# Shaping a minibinder against hexitol phosphatase B

Our target was hexitol phosphatase B from Actinomycetota. The site we will look at was a patch of helices and loops, offering polar side chains, exposed backbone and small nonpolar surfaces.

Here is the target: MTAAYDGPVAIDAVIFDCDGLLVDTETAWTRAERVLYGRRGVAFTLDHKRELLGTSGPVAQAIVERHLGLEPGSGVTLQQEMHELALLEIQRTAPPMPGAPELVAELRRAGMPIGLASNSPHTLLRPSLRSAGFDTVFGAVVSAQDVVLGKPAPDVYLEACRRLGADPARSIALEDSPTGVGAARAAGMFVIGVPSLPGIELTGASLVAEALHAAEVRSALGLRLAA

And here is the starting binder, 92 residues long: MDEKDLKLLEKFENLKFFFVQSLQEGAQEHLEEKDSPEEILAYLKKILEEYSKALYKLYKKEKVVEDKEEFKKAYQLYKKQYERVVKVYFDN

The binder's first helix made most of the contacts, with support from its second and third. All structures and all verdicts on binding were computed rather than measured. Each trial edited the best binder so far, which we will call the incumbent.

## Trial 1

If tested, Asn14Asp, Gln21Glu and Glu25Ala together were expected to come out far behind the incumbent. The binder's Asn14 had hydrogen-bonded to target His83 and Thr123, its Gln21 had rested against target Gly57, and its Glu25 had bonded to target Ser56. The variant could not be placed reliably. Alanine cannot make a side-chain hydrogen bond and aspartate lacks asparagine's donor, so either may have hurt.

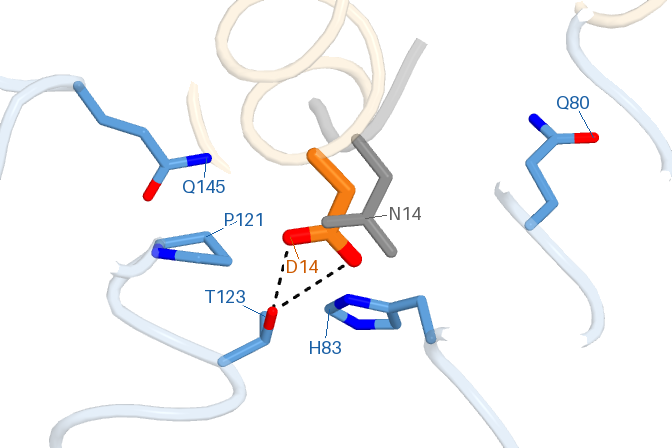
Asn14Asp near target His83 and Thr123, with the old side chain gray, the new one orange and target residues blue. Each close-up shows one of several predicted models, with close polar atoms joined by dashes; the description keeps to bonds found in a majority of the models.

## Trial 2

The Lys7Asn, Phe18Asn and Ser22Ile variant lost much of its predicted affinity. In the first helix, binder Phe18 had lain against target Gln79, Gln80 and His83, and binder Ser22 against target Pro58, while binder Lys7 had no lasting partner. No convincing complex emerged, perhaps because a small amide could not replace a broad ring.

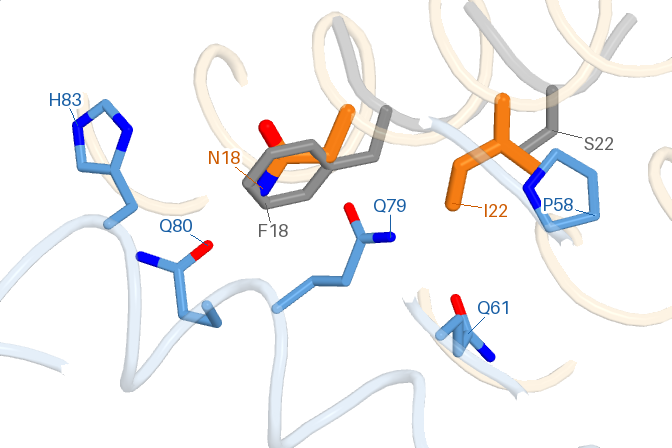
Phe18Asn and Ser22Ile near target Pro58, Gln79, Gln80 and His83.

## Trial 3

With the incumbent as the baseline, Glu10Asp, Glu13Gln, Glu25Asp and Ala54Val sharply lowered computed affinity. These binder positions had met target Thr123, Gln145 (faintly), Ser56 and Val76, respectively. Shortening the glutamates may have weakened their contacts, although there was no dependable structure to check.

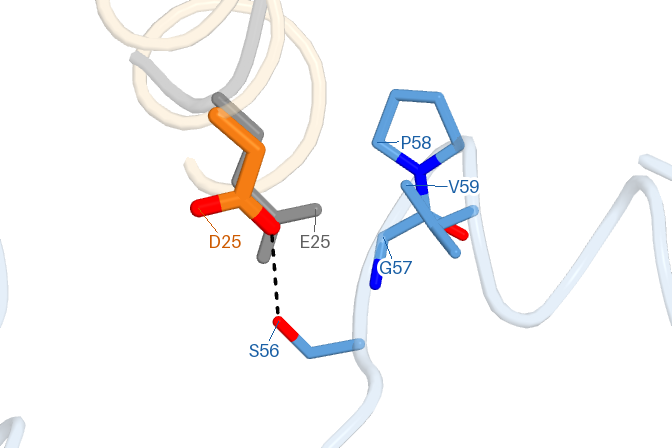
Glu25Asp beside target Ser56, Gly57 and Pro58.

## Trial 4

Phe17Val, Phe18Tyr and Arg84Tyr seemed to diminish modelled affinity greatly. The binder's Phe17 had covered target Pro121 and Gln145, and its Arg84, in the third helix, had leaned on target Val148. Valine offers less surface than a ring and suits helices poorly, but the variant's placement was too uncertain to single it out.

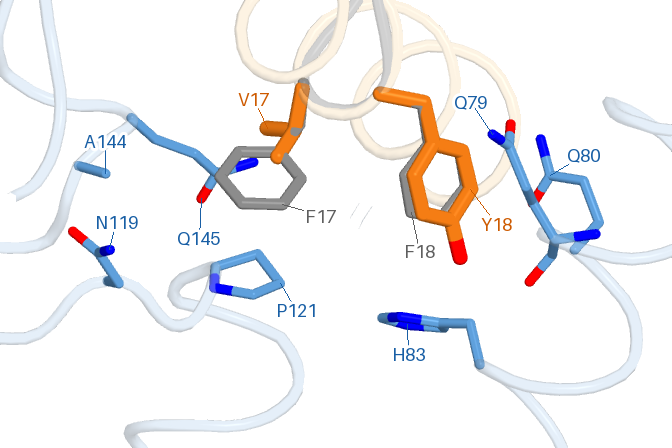
Phe17Val and Phe18Tyr, laid onto the earlier pose, near target His83, Pro121 and Gln145.

## Trial 5

Put to the test, Glu10Gly, Phe17His, Gln21Met and Glu29Met were predicted to trail the incumbent badly. Binder Glu10 had touched target Thr123, whereas binder Glu29 had no regular contact. No clear binding mode was found. Glycine removes the side chain and can loosen a helix, which is one possible explanation.

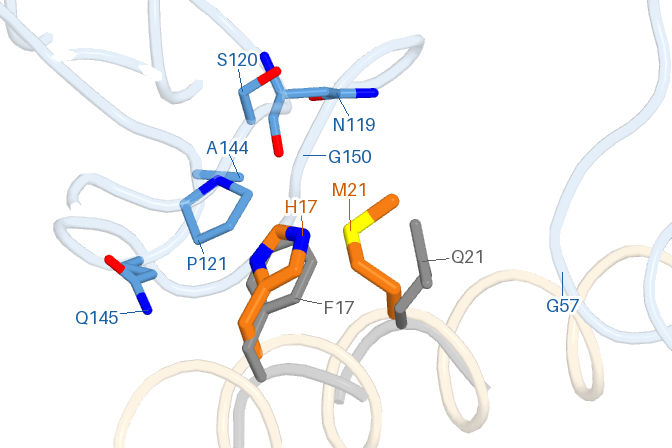
Phe17His and Gln21Met near target Asn119, Pro121 and Gly150.

## Trial 6

The Phe18Tyr, Ser22Asp, Gly26Met and Gln28Ile variant gained predicted affinity and became the incumbent. Binder Tyr18 kept a ring against target Gln79 and His83 and added a hydrogen bond to that histidine. The binder's Met26 and Ile28 made new contacts with target Pro58 and Pro152, respectively, and its Asp22 stayed against that same Pro58. Binder Lys11 lost its backbone hydrogen bond to target Gln80.

Proline rings make good partners for nonpolar side chains, so the added packing plausibly helped, though the credit belonged to the whole set.

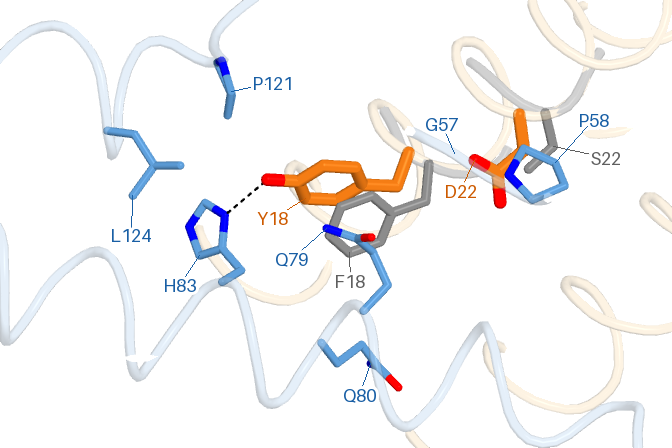
Phe18Tyr and Ser22Asp near target Pro58, Gln79 and His83.

## Trial 7

Relative to the incumbent, Glu10Asp, Glu25Asp and Glu50Arg lowered predicted affinity. Binder Glu25 had hydrogen-bonded to target Ser56 and the backbone of target Gly57, while aspartate there merely rested on target Pro58. Contacts at the other edited positions were unchanged, and binder Lys11 regained its bond to target Gln80. Notice that aspartate kept the charge, suggesting that reach mattered at position 25.

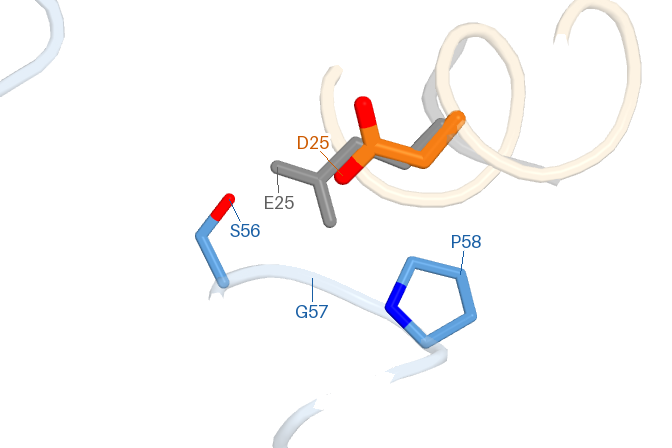
Glu25Asp with target Ser56, Gly57 and Pro58.

## Trial 8

Phe17His, Val20Lys and Gln21Met appeared to enhance computed affinity, and all were carried forward. Binder His17 stayed against target Pro121 and Gln145 and added a hydrogen bond to the backbone of target Asn119. Where binder Val20 had only grazed target Val148, lysine lay against it and bonded to the backbone of target Ala144 and Val147. Binder Met21 settled on target Asn119 and Gly150, and binder Tyr18 picked up target Pro121.

Exposed backbone carbonyls welcome donors, which may explain the gain. Recall that Phe17His and Gln21Met also appeared in trial 5, so their effect apparently depended on the surrounding sequence.

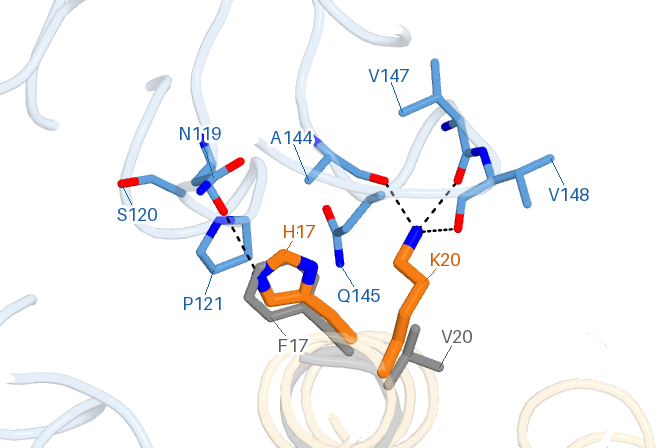
Phe17His and Val20Lys near target Asn119, Ala144 and Val147.

## Trial 9

If tested, Leu15Asp, His17Arg, Tyr18Arg and Ala54Lys were expected to finish far behind the incumbent. Binder Leu15 had contacted target Gln80, and the binder's rings at 17 and 18 had shared target Pro121. The variant found no trustworthy fit, possibly because flexible, charged arginines could not reproduce that compact packing.

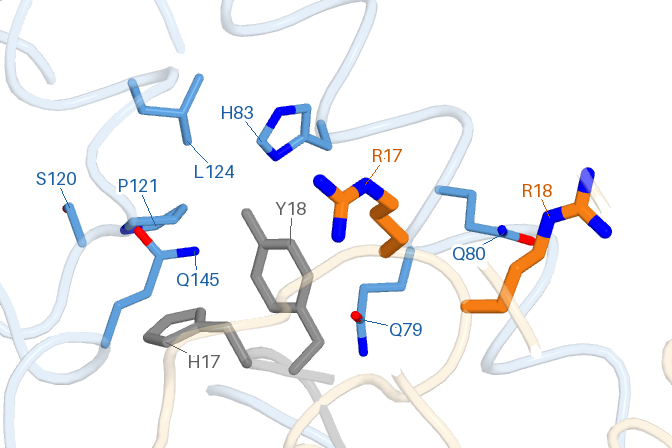
Tyr18Arg and His17Arg, laid onto the earlier pose, near target His83 and Pro121.

## Trial 10

The Glu10Ile, Leu15Tyr, Gln24Phe and Tyr51Leu variant lost predicted affinity heavily. Binder Gln24 had lain along target Leu149 and bonded to the backbone of target Gly150, a bond phenylalanine's side chain cannot make. The other edits also altered contacting residues, and with no reliable complex the cause stayed open.

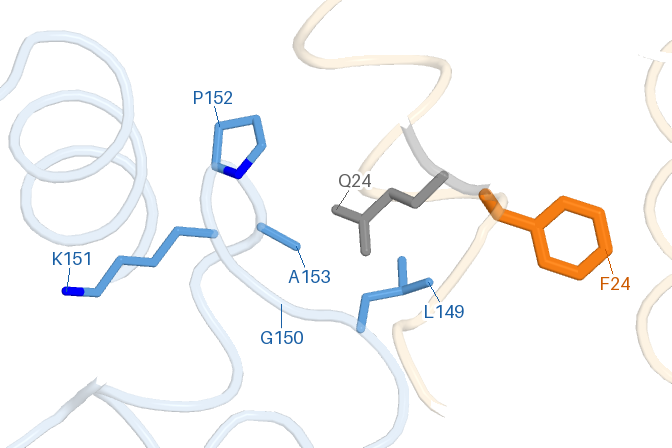
Gln24Phe, laid onto the earlier pose, beside target Leu149 and Gly150.

## Trial 11

Against the incumbent baseline, Glu25Arg, Arg84Lys and Tyr89Trp lowered modelled affinity steeply. Binder Arg25 still bonded to target Ser56 but lost the backbone of target Gly57, perhaps because arginine cannot accept a bond from a backbone NH. In the third helix, the new lysine and tryptophan lost touch with target Val148 and Leu149, while binder Asn14 gained packing against target His83. These modest shifts did not fully explain so large a drop.

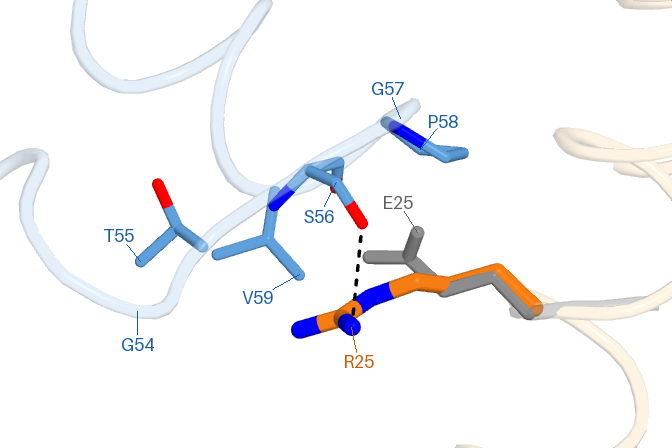
Glu25Arg beside target Ser56, Gly57 and Pro58.

## Trial 12

Asn14His, Lys20Gln, Met21Leu and Glu50Arg seemed to diminish predicted affinity severely. Binder Asn14 had bonded to target Thr123, and binder Lys20 to the target backbone. Glutamine is shorter than lysine and uncharged, and histidine is bulkier than asparagine. Either could have spoiled the fit, but the variant's position remained unresolved.

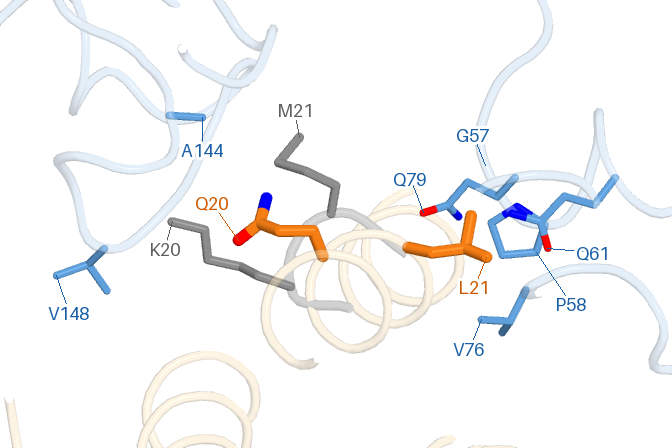
Lys20Gln and Met21Leu, laid onto the earlier pose, with target Pro58, Ala144 and Val148.

## Trial 13

In a test, Leu15Lys, Glu29Asp and Ala54Asn were expected to fall far short of the incumbent. Binder Leu15 had rested on target Gln80, while the binder's Glu29 and Ala54 had only brushed target Val59 and Val76. No credible arrangement emerged, and such light contacts did not explain why.

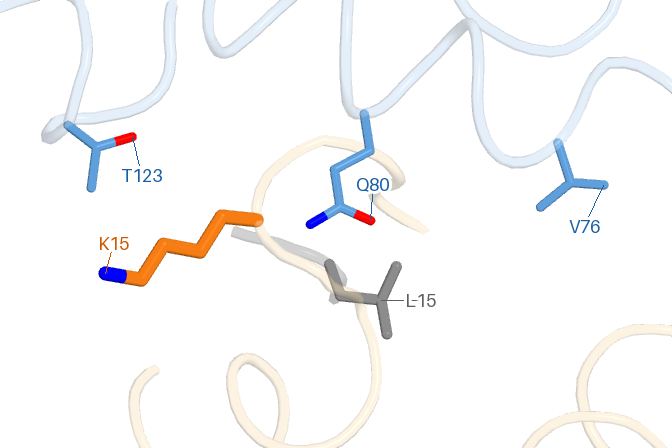
Leu15Lys with target Val76, Gln80 and Thr123.

## Trial 14

The His17Lys, Met26Phe and Tyr51Trp variant lost a great deal of computed affinity. These binder positions had sat against target Pro121, Pro58 and Val76, respectively. Losing the ring at 17, or crowding the other positions, may have been responsible, though the complex could not be modelled with confidence.

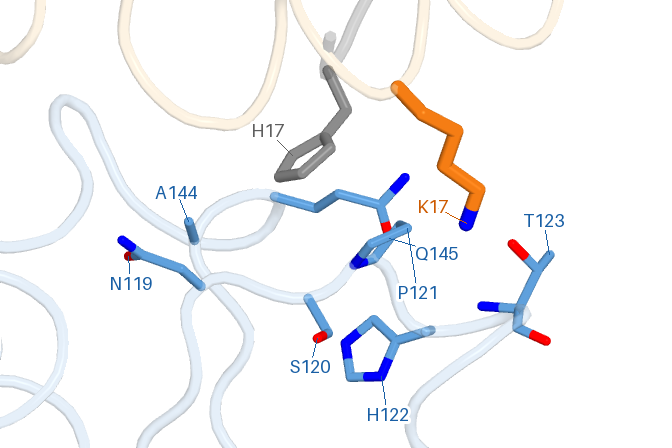
His17Lys, laid onto the earlier pose, near target Asn119, Pro121 and Gln145.

## Trial 15

With the incumbent as the baseline, Glu50Asn, Tyr51His and Arg84Lys raised predicted affinity, and all were kept. In the second helix, binder Asn50 turned a glancing contact into a hydrogen bond with the backbone of target Gly73. Binder His51 stayed on target Val76 but gave up tyrosine's bond to target Gln79, and binder Lys84 let go of target Val148.

Elsewhere, binder Lys11 replaced its neighbour Leu15 against target Gln80 and formed a salt bridge with target Glu84, while binder Asn14 gained packing on target His83. Together, the new contacts presumably outweighed the losses.

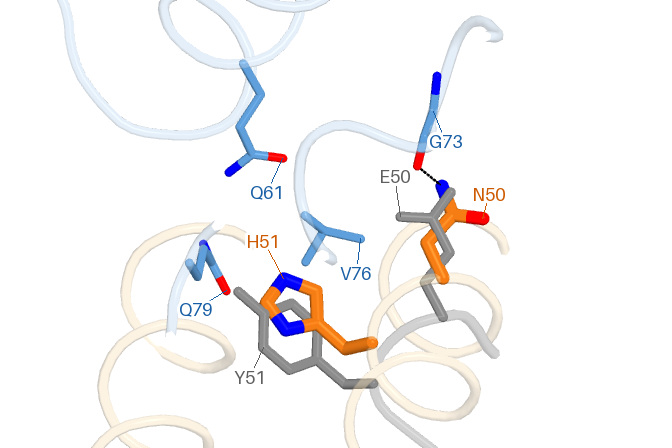
Tyr51His and Glu50Asn near target Gly73, Val76 and Gln79.

## What this target wanted

The best design came from trial 15 and was predicted to bind far better than the start. It carried Phe17His, Phe18Tyr, Val20Lys, Gln21Met, Ser22Asp, Gly26Met, Gln28Ile, Glu50Asn, Tyr51His and Arg84Lys.

Here is its sequence: MDEKDLKLLEKFENLKHYFKMDLQEMAIEHLEEKDSPEEILAYLKKILENHSKALYKLYKKEKVVEDKEEFKKAYQLYKKQYEKVVKVYFDN

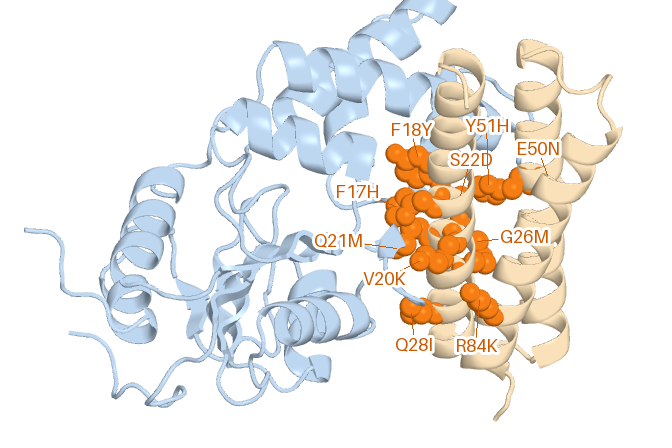
The final complex, with the target pale blue, the binder pale orange and side chains that differ from the start as orange spheres.

So what should we take home? Edits always came in groups, so each preference is an inference. Along the binder's first helix, the predictions favored hydrogen-bonding rings at 17 and 18, around target Pro121 and His83. They favored polar side chains with suitable reach: asparagine at 14 for target His83 and Thr123, lysine at 20 and glutamine at 24 for exposed backbone, and glutamate at 25 for target Ser56. Aspartate at 22 ended up bonded to target Gln61 and Gln79.

Around these, the predictions favored nonpolar side chains at binder positions 21, 26 and 28, with the binder's Asn50 and His51 supporting from the second helix. They disfavored combinations that removed the rings at 17 or 18, replaced the binder's Glu10, Asn14 or Leu15, or shortened its Glu25 or reversed that residue's charge.